Engineer: The target is a DUF551 domain-containing protein from Acinetobacter: MIDLEQERKDFEEQWKVLGGHLLYVEWTTDHMYSLSATANALSKSDRISLFNAINTAWGLWVVQANQKKSVIDSLKAQLGQLDKVWISVDFMLPNEGEKVLIMIGDEQTVAEKCNVFGFIDVIDREALRTDLITYWMPLPKSPVKEGD

The starting antibody Fv, numbered sequentially along each chain, is: VH: EVQLQESGPSLVKPSQTLSLTCSVTGDSIIIRFWSWIRKFPGNKLEYMGYIPSEGKTIYHPSLKSRISITRDTSKNQYYLQLNSVTTEDTATYYCARFLGKYWGQGTSVTVSS VL: DIVLTQSPATLSVTPGDSVSLSCRASQSSGNYLHWYQQKSHESPRLLIKYASELASGIPSRFSGSGSGTDFTLSINSVETEDFGMYFCQQFKDGLVTFGGGTKLEIK

Analyst: All structures and effects here are computed predictions, and real binding may differ.

Engineer: Consider H:R32Y, H:F33L and L:Y32N, with H: and L: marking the antibody's heavy and light chains and target residues unprefixed. H:Arg32 forms a salt bridge with Asp121 and touches Leu128, H:Phe33 lies against Ala127, Leu128 and Arg129, and L:Tyr32 meets Val116. Does this raise, lower or preserve binding?

Analyst: It raises predicted binding, so this mutant becomes the reference, the best design so far. H:Tyr32 hydrogen-bonds to Asp121 and rests against Glu126 and Leu128. H:Leu33 loses Leu128, and L:Asn32 meets Phe117 instead of Val116. The aromatic ring at H:32 may help, but this mutant cannot separate the three mutations.

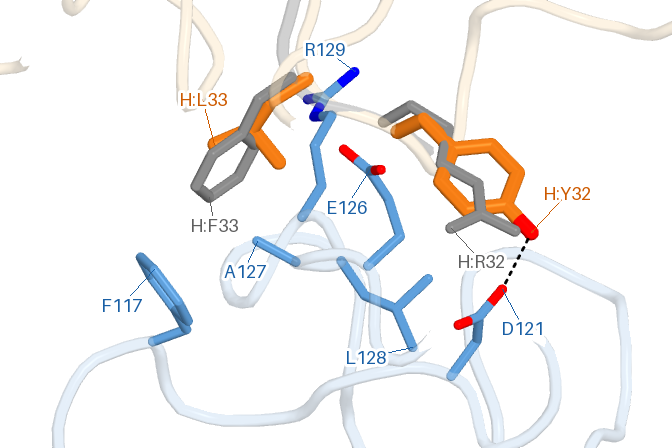
H:R32Y and H:F33L near Asp121 and Glu126 to Arg129, with old side chains gray, new ones orange and target residues blue. Only one of the repeated predictions is pictured each time, with dashes for its possible hydrogen bonds; the text counts only contacts that most of the models share.

Engineer: H:Gly100 grazes Glu126. L:Tyr50 touches Phe117 and Arg125 and hydrogen-bonds to the latter's backbone, while L:Glu53 pairs with Arg125's charge. Do H:G100Q, L:Y50W and L:E53L leave binding intact?

Analyst: No, predicted binding is badly impaired, with no reliable pose. Removing both the hydroxyl and the acid that hold Arg125 could explain it, as could replacing a flexible glycine.

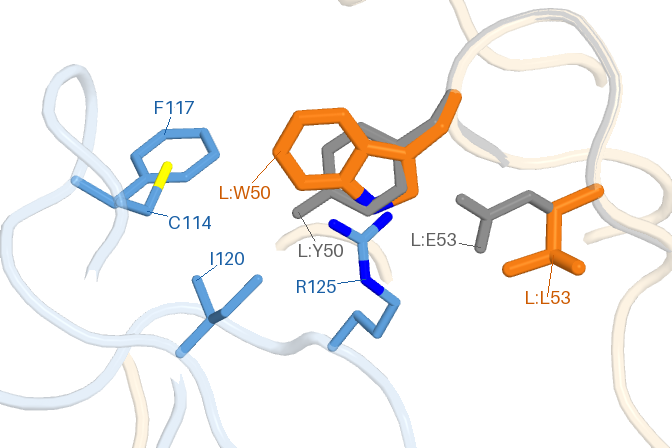
L:Y50W and L:E53L overlaid on the reference pose near Phe117 and Arg125.

Engineer: Would H:S53N, H:R97Y and H:L99Y be worth keeping? H:Ser53 touches Asp131, H:Arg97 forms salt bridges with Asp124 and Glu126, and H:Leu99 contacts Glu126, including a backbone hydrogen bond.

Analyst: No, predicted binding declines steeply, and the antibody's placement becomes uncertain. Tyrosine cannot replace arginine's charge beside two acids, a plausible cause, though the other mutations may contribute.

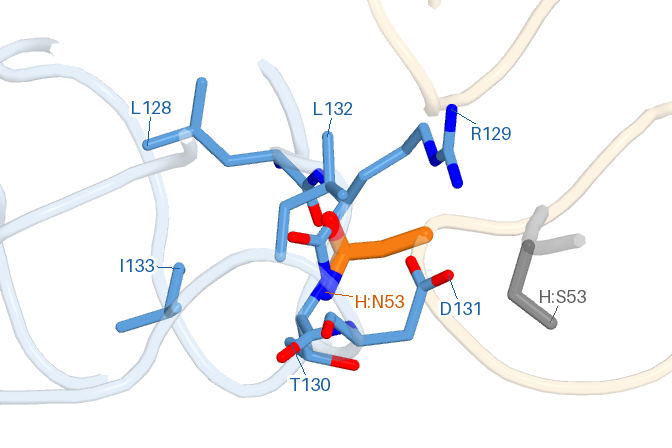
H:S53N overlaid on the reference pose near Thr130, Asp131 and Leu132.

Engineer: H:Leu33, in CDR-H1, touches Ala127 and Arg129. Does H:L33W bind more tightly or more loosely than the reference?

Analyst: More tightly, by prediction, and it is carried forward. H:Trp33 spans Phe117, Ala127, Leu128 and Arg129 and hydrogen-bonds to the Leu128 backbone. The indole probably wins by offering both a broad face and a hydrogen-bond donor, which leucine lacks.

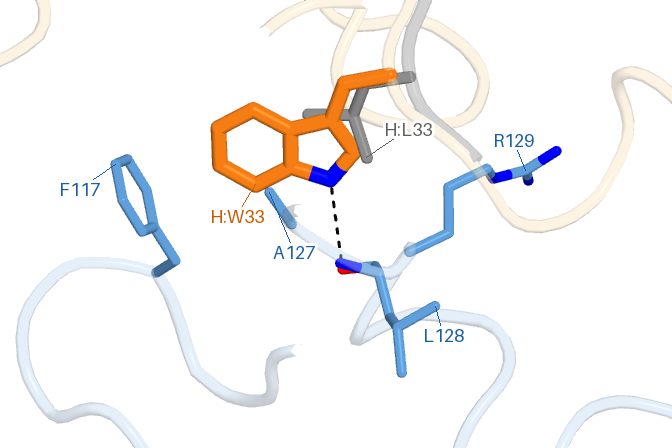
H:L33W beside Phe117, Ala127, Leu128 and Arg129.

Engineer: Consider H:I30V, H:P52T, H:R97N and L:F91L. H:Ile30 has a backbone hydrogen bond to Arg129, and H:Pro52 brushes Arg129 and Asp131. H:Arg97 bridges Asp124 and Glu126, and L:Phe91 covers Val116 and Phe117. Which way does binding move?

Analyst: Predicted binding falls sharply, leaving no trustworthy pose. The charge at H:97 is again gone, along with a ring against the hydrophobic patch. Either could matter, but no mutation is isolated.

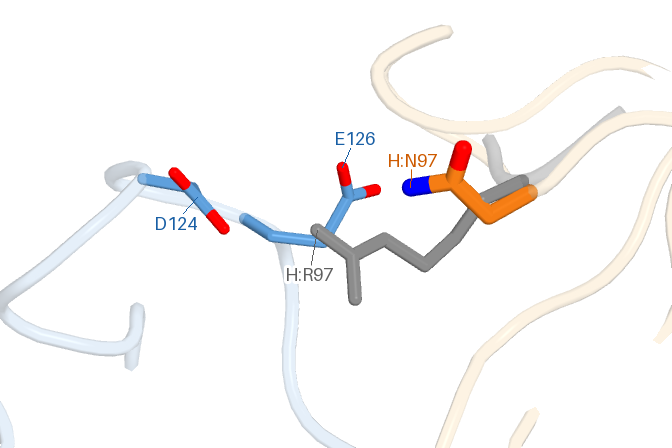
H:R97N overlaid on the reference pose near Asp124 and Glu126.

Engineer: H:Leu99 contacts Phe117 and Glu126, H:Gly100 lightly meets Glu126, and L:Phe91 touches Val116 and Phe117. Does binding hold up with H:L99Y, H:G100H and L:F91S?

Analyst: No, it is predicted to be much weaker, and the complex has no dependable arrangement. Two new rings may crowd CDR-H3, while serine offers little to the hydrophobic patch.

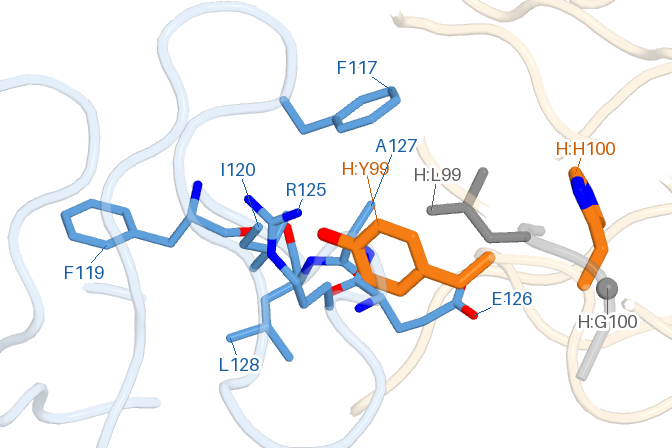
H:L99Y and H:G100H overlaid on the reference pose near Phe117, Arg125 and Glu126.

Engineer: H:Tyr32 hydrogen-bonds to Asp121 and lies against Glu126 and Leu128. Would the reversion H:Y32R be worth adopting?

Analyst: No, predicted binding declines. Arginine restores the Asp121 salt bridge but does not touch Glu126. H:Arg97 also loses its packing against Glu126 and H:Leu99 its hydrogen bond, although H:Lys101 gains one. Tyrosine's fit around Glu126 seems worth more than the charge pair.

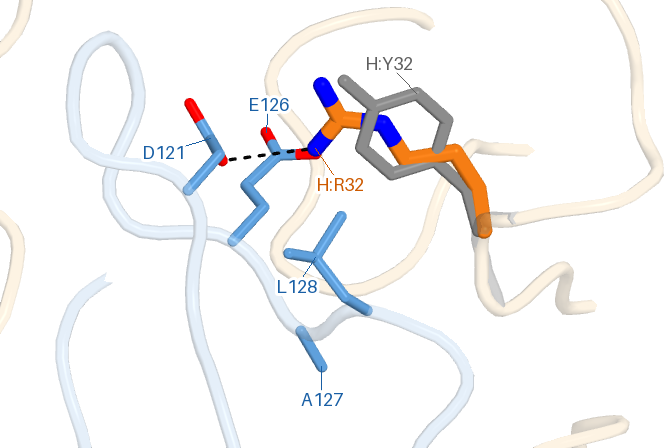
H:Y32R beside Asp121, Glu126 and Leu128.

Engineer: H:Ile30 contributes a backbone hydrogen bond to Arg129. Is H:I30L tighter or looser than the reference?

Analyst: Tighter in the prediction, making it the new reference. H:Leu30 keeps that bond and also reaches Leu132. Branching farther from the backbone probably lets it meet this hydrophobic neighbor.

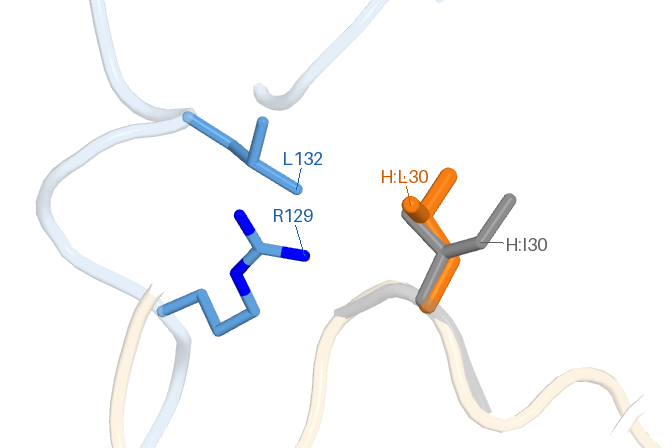
H:I30L beside Arg129 and Leu132.

Engineer: Consider H:L99M, where the leucine touches Glu126 and bonds to it through the backbone. Does it raise, lower or preserve binding?

Analyst: It roughly preserves predicted binding, so the reference stays. Methionine keeps both interactions and adds Phe117, while H:Tyr32 loses its hydrogen bond to Asp121. The gain and loss may cancel.

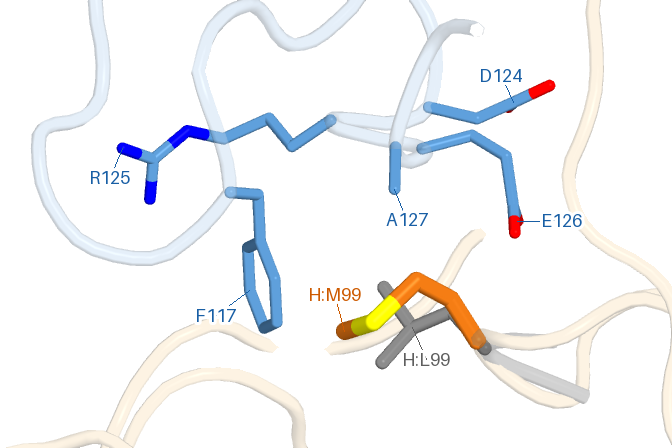
H:L99M beside Phe117 and Glu126.

Engineer: H:Ile31 touches Ile104 and Leu128 and pairs backbones with Arg129. H:Phe98 contacts Phe117 and Ala127, H:Leu99 holds Glu126, and L:Glu53 forms a salt bridge with Arg125. Do H:I31L, H:F98M, H:L99R and L:E53Q leave binding intact?

Analyst: No, the prediction is far poorer, with no convincing pose. Losing a ring and a salt bridge while adding a charge near Phe117 gives several possible causes.

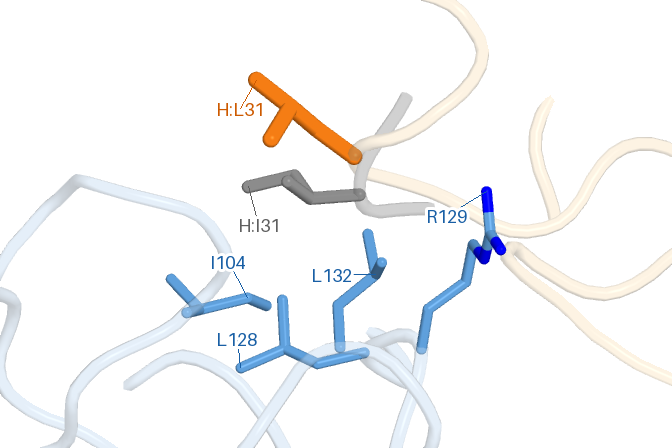
H:I31L overlaid on the reference pose near Ile104, Leu128 and Arg129.

Engineer: Would H:F98W be worth keeping? The phenylalanine sits against Phe117 and Ala127.

Analyst: No, predicted binding drops. Tryptophan retains Phe117 and gains a backbone hydrogen bond to Glu126, but loses Ala127. The smaller ring apparently fits this spot better.

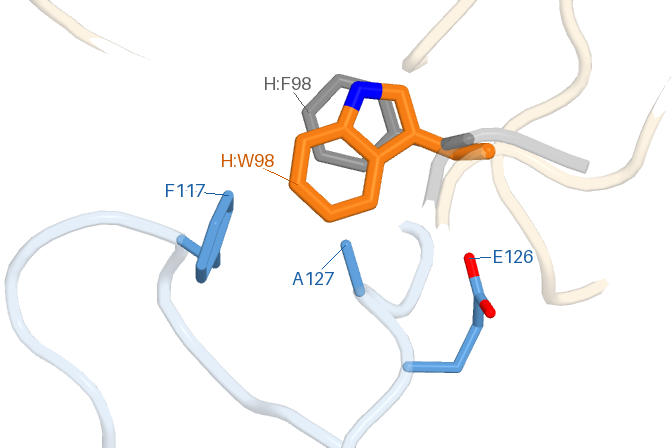
H:F98W beside Phe117, Glu126 and Ala127.

Engineer: H:Leu99 holds Glu126, L:Asn32 touches Phe117, the framework's L:Lys49 hydrogen-bonds to the Asp124 backbone, and L:Phe91 covers Val116 and Phe117. With H:L99M, L:N32Y, L:K49N and L:F91Y, is binding tighter or looser?

Analyst: Tighter, as modelled, and all four enter the reference. L:Tyr32 spreads across Cys114, Val116 and Phe117, L:Tyr91 keeps its predecessor's contacts, and H:Met99 adds Phe117. L:Asn49 only skims Asp124 and Arg125. H:Tyr32 loses its Asp121 bond, H:Ile31 its Leu128 contact, and L:Glu53 its packing against Arg125. Since H:L99M alone is neutral, broader aromatic coverage by the light chain is a likely, though unisolated, explanation.

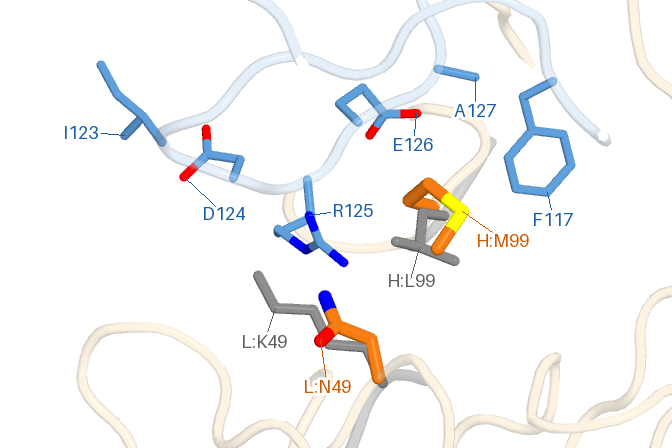
H:L99M and L:K49N near Phe117, Asp124, Arg125 and Glu126.

Engineer: Consider H:I31L, H:S53D and L:Y91D. H:Ile31 meets Ile104 and the Arg129 backbone, H:Ser53 touches Asp131, and L:Tyr91 covers Val116 and Phe117. What happens to binding?

Analyst: The mutations lower predicted binding. H:Leu31 keeps the same contacts. H:Asp53 hydrogen-bonds to the Thr130 backbone but sits near negatively charged Asp131, and L:Asp91 loses Val116. Repulsion and reduced hydrophobic coverage could both contribute.

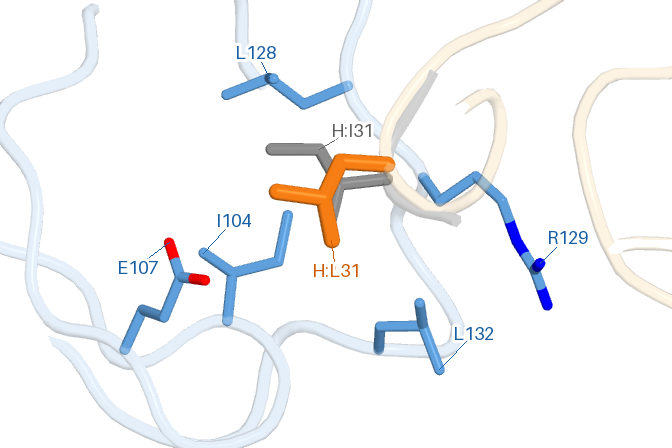
H:I31L near Ile104, Leu128 and Arg129.

Engineer: Does H:I31T alone leave binding intact, at that same contact with Ile104 and Arg129?

Analyst: No, it impairs predicted binding. Threonine retains both interactions, but H:Trp33 loses its packing against Leu128. A smaller, polar side chain may support this hydrophobic cluster less well.

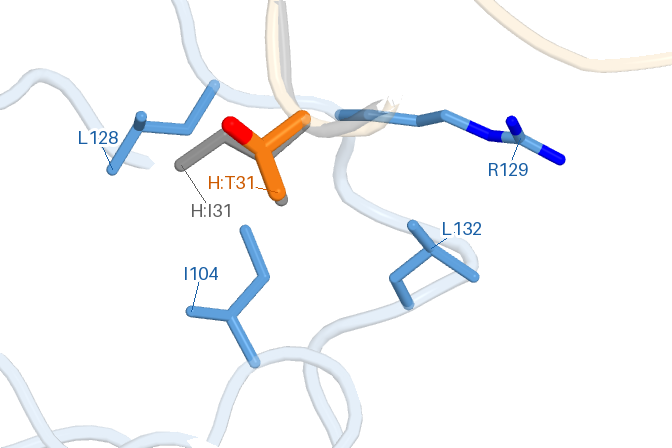
H:I31T near Ile104, Leu128 and Arg129.

Engineer: Which design is best overall?

Analyst: The one carrying H:I30L, H:R32Y, H:F33W, H:L99M, L:K49N and L:F91Y, with L:Tyr32 restored. It has a confident modelled interface and is predicted to bind far better than the start: VH: EVQLQESGPSLVKPSQTLSLTCSVTGDSILIYWWSWIRKFPGNKLEYMGYIPSEGKTIYHPSLKSRISITRDTSKNQYYLQLNSVTTEDTATYYCARFMGKYWGQGTSVTVSS VL: DIVLTQSPATLSVTPGDSVSLSCRASQSSGNYLHWYQQKSHESPRLLINYASELASGIPSRFSGSGSGTDFTLSINSVETEDFGMYFCQQYKDGLVTFGGGTKLEIK

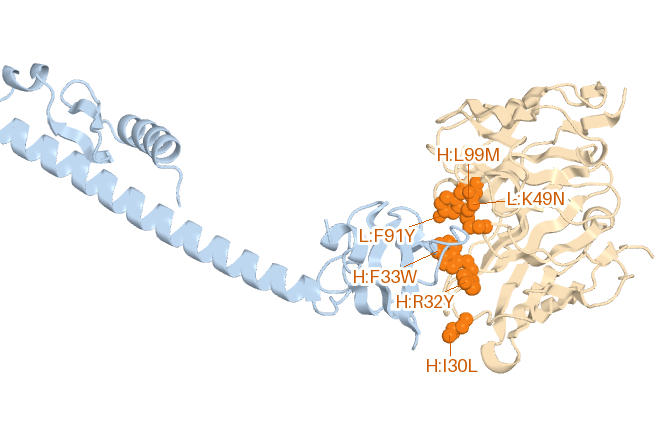
The final complex, with the target pale blue, the binder pale orange and side chains differing from the start as orange spheres.

Engineer: What does this target want from a binder?

Analyst: The predictions favor a CDR-H1 fitted along Glu126 to Leu132: leucine at H:30, isoleucine at H:31, tyrosine at H:32 and tryptophan at H:33, with backbone bonds to Arg129. Around Val116 and Phe117, they favor phenylalanine at H:98, leucine or methionine at H:99, and aromatics at L:32, L:50 and L:91. The best design also keeps H:Arg97 and H:Lys101 at the acidic Asp124 and Glu126 patch, and L:Glu53 opposite Arg125.

The predictions disfavor arginine at H:32, threonine at H:31 and tryptophan at H:98. Less certainly, since these appear only in combinations, they argue against removing those salt bridges, replacing H:Gly100, shrinking L:91 or placing an acid beside Asp131.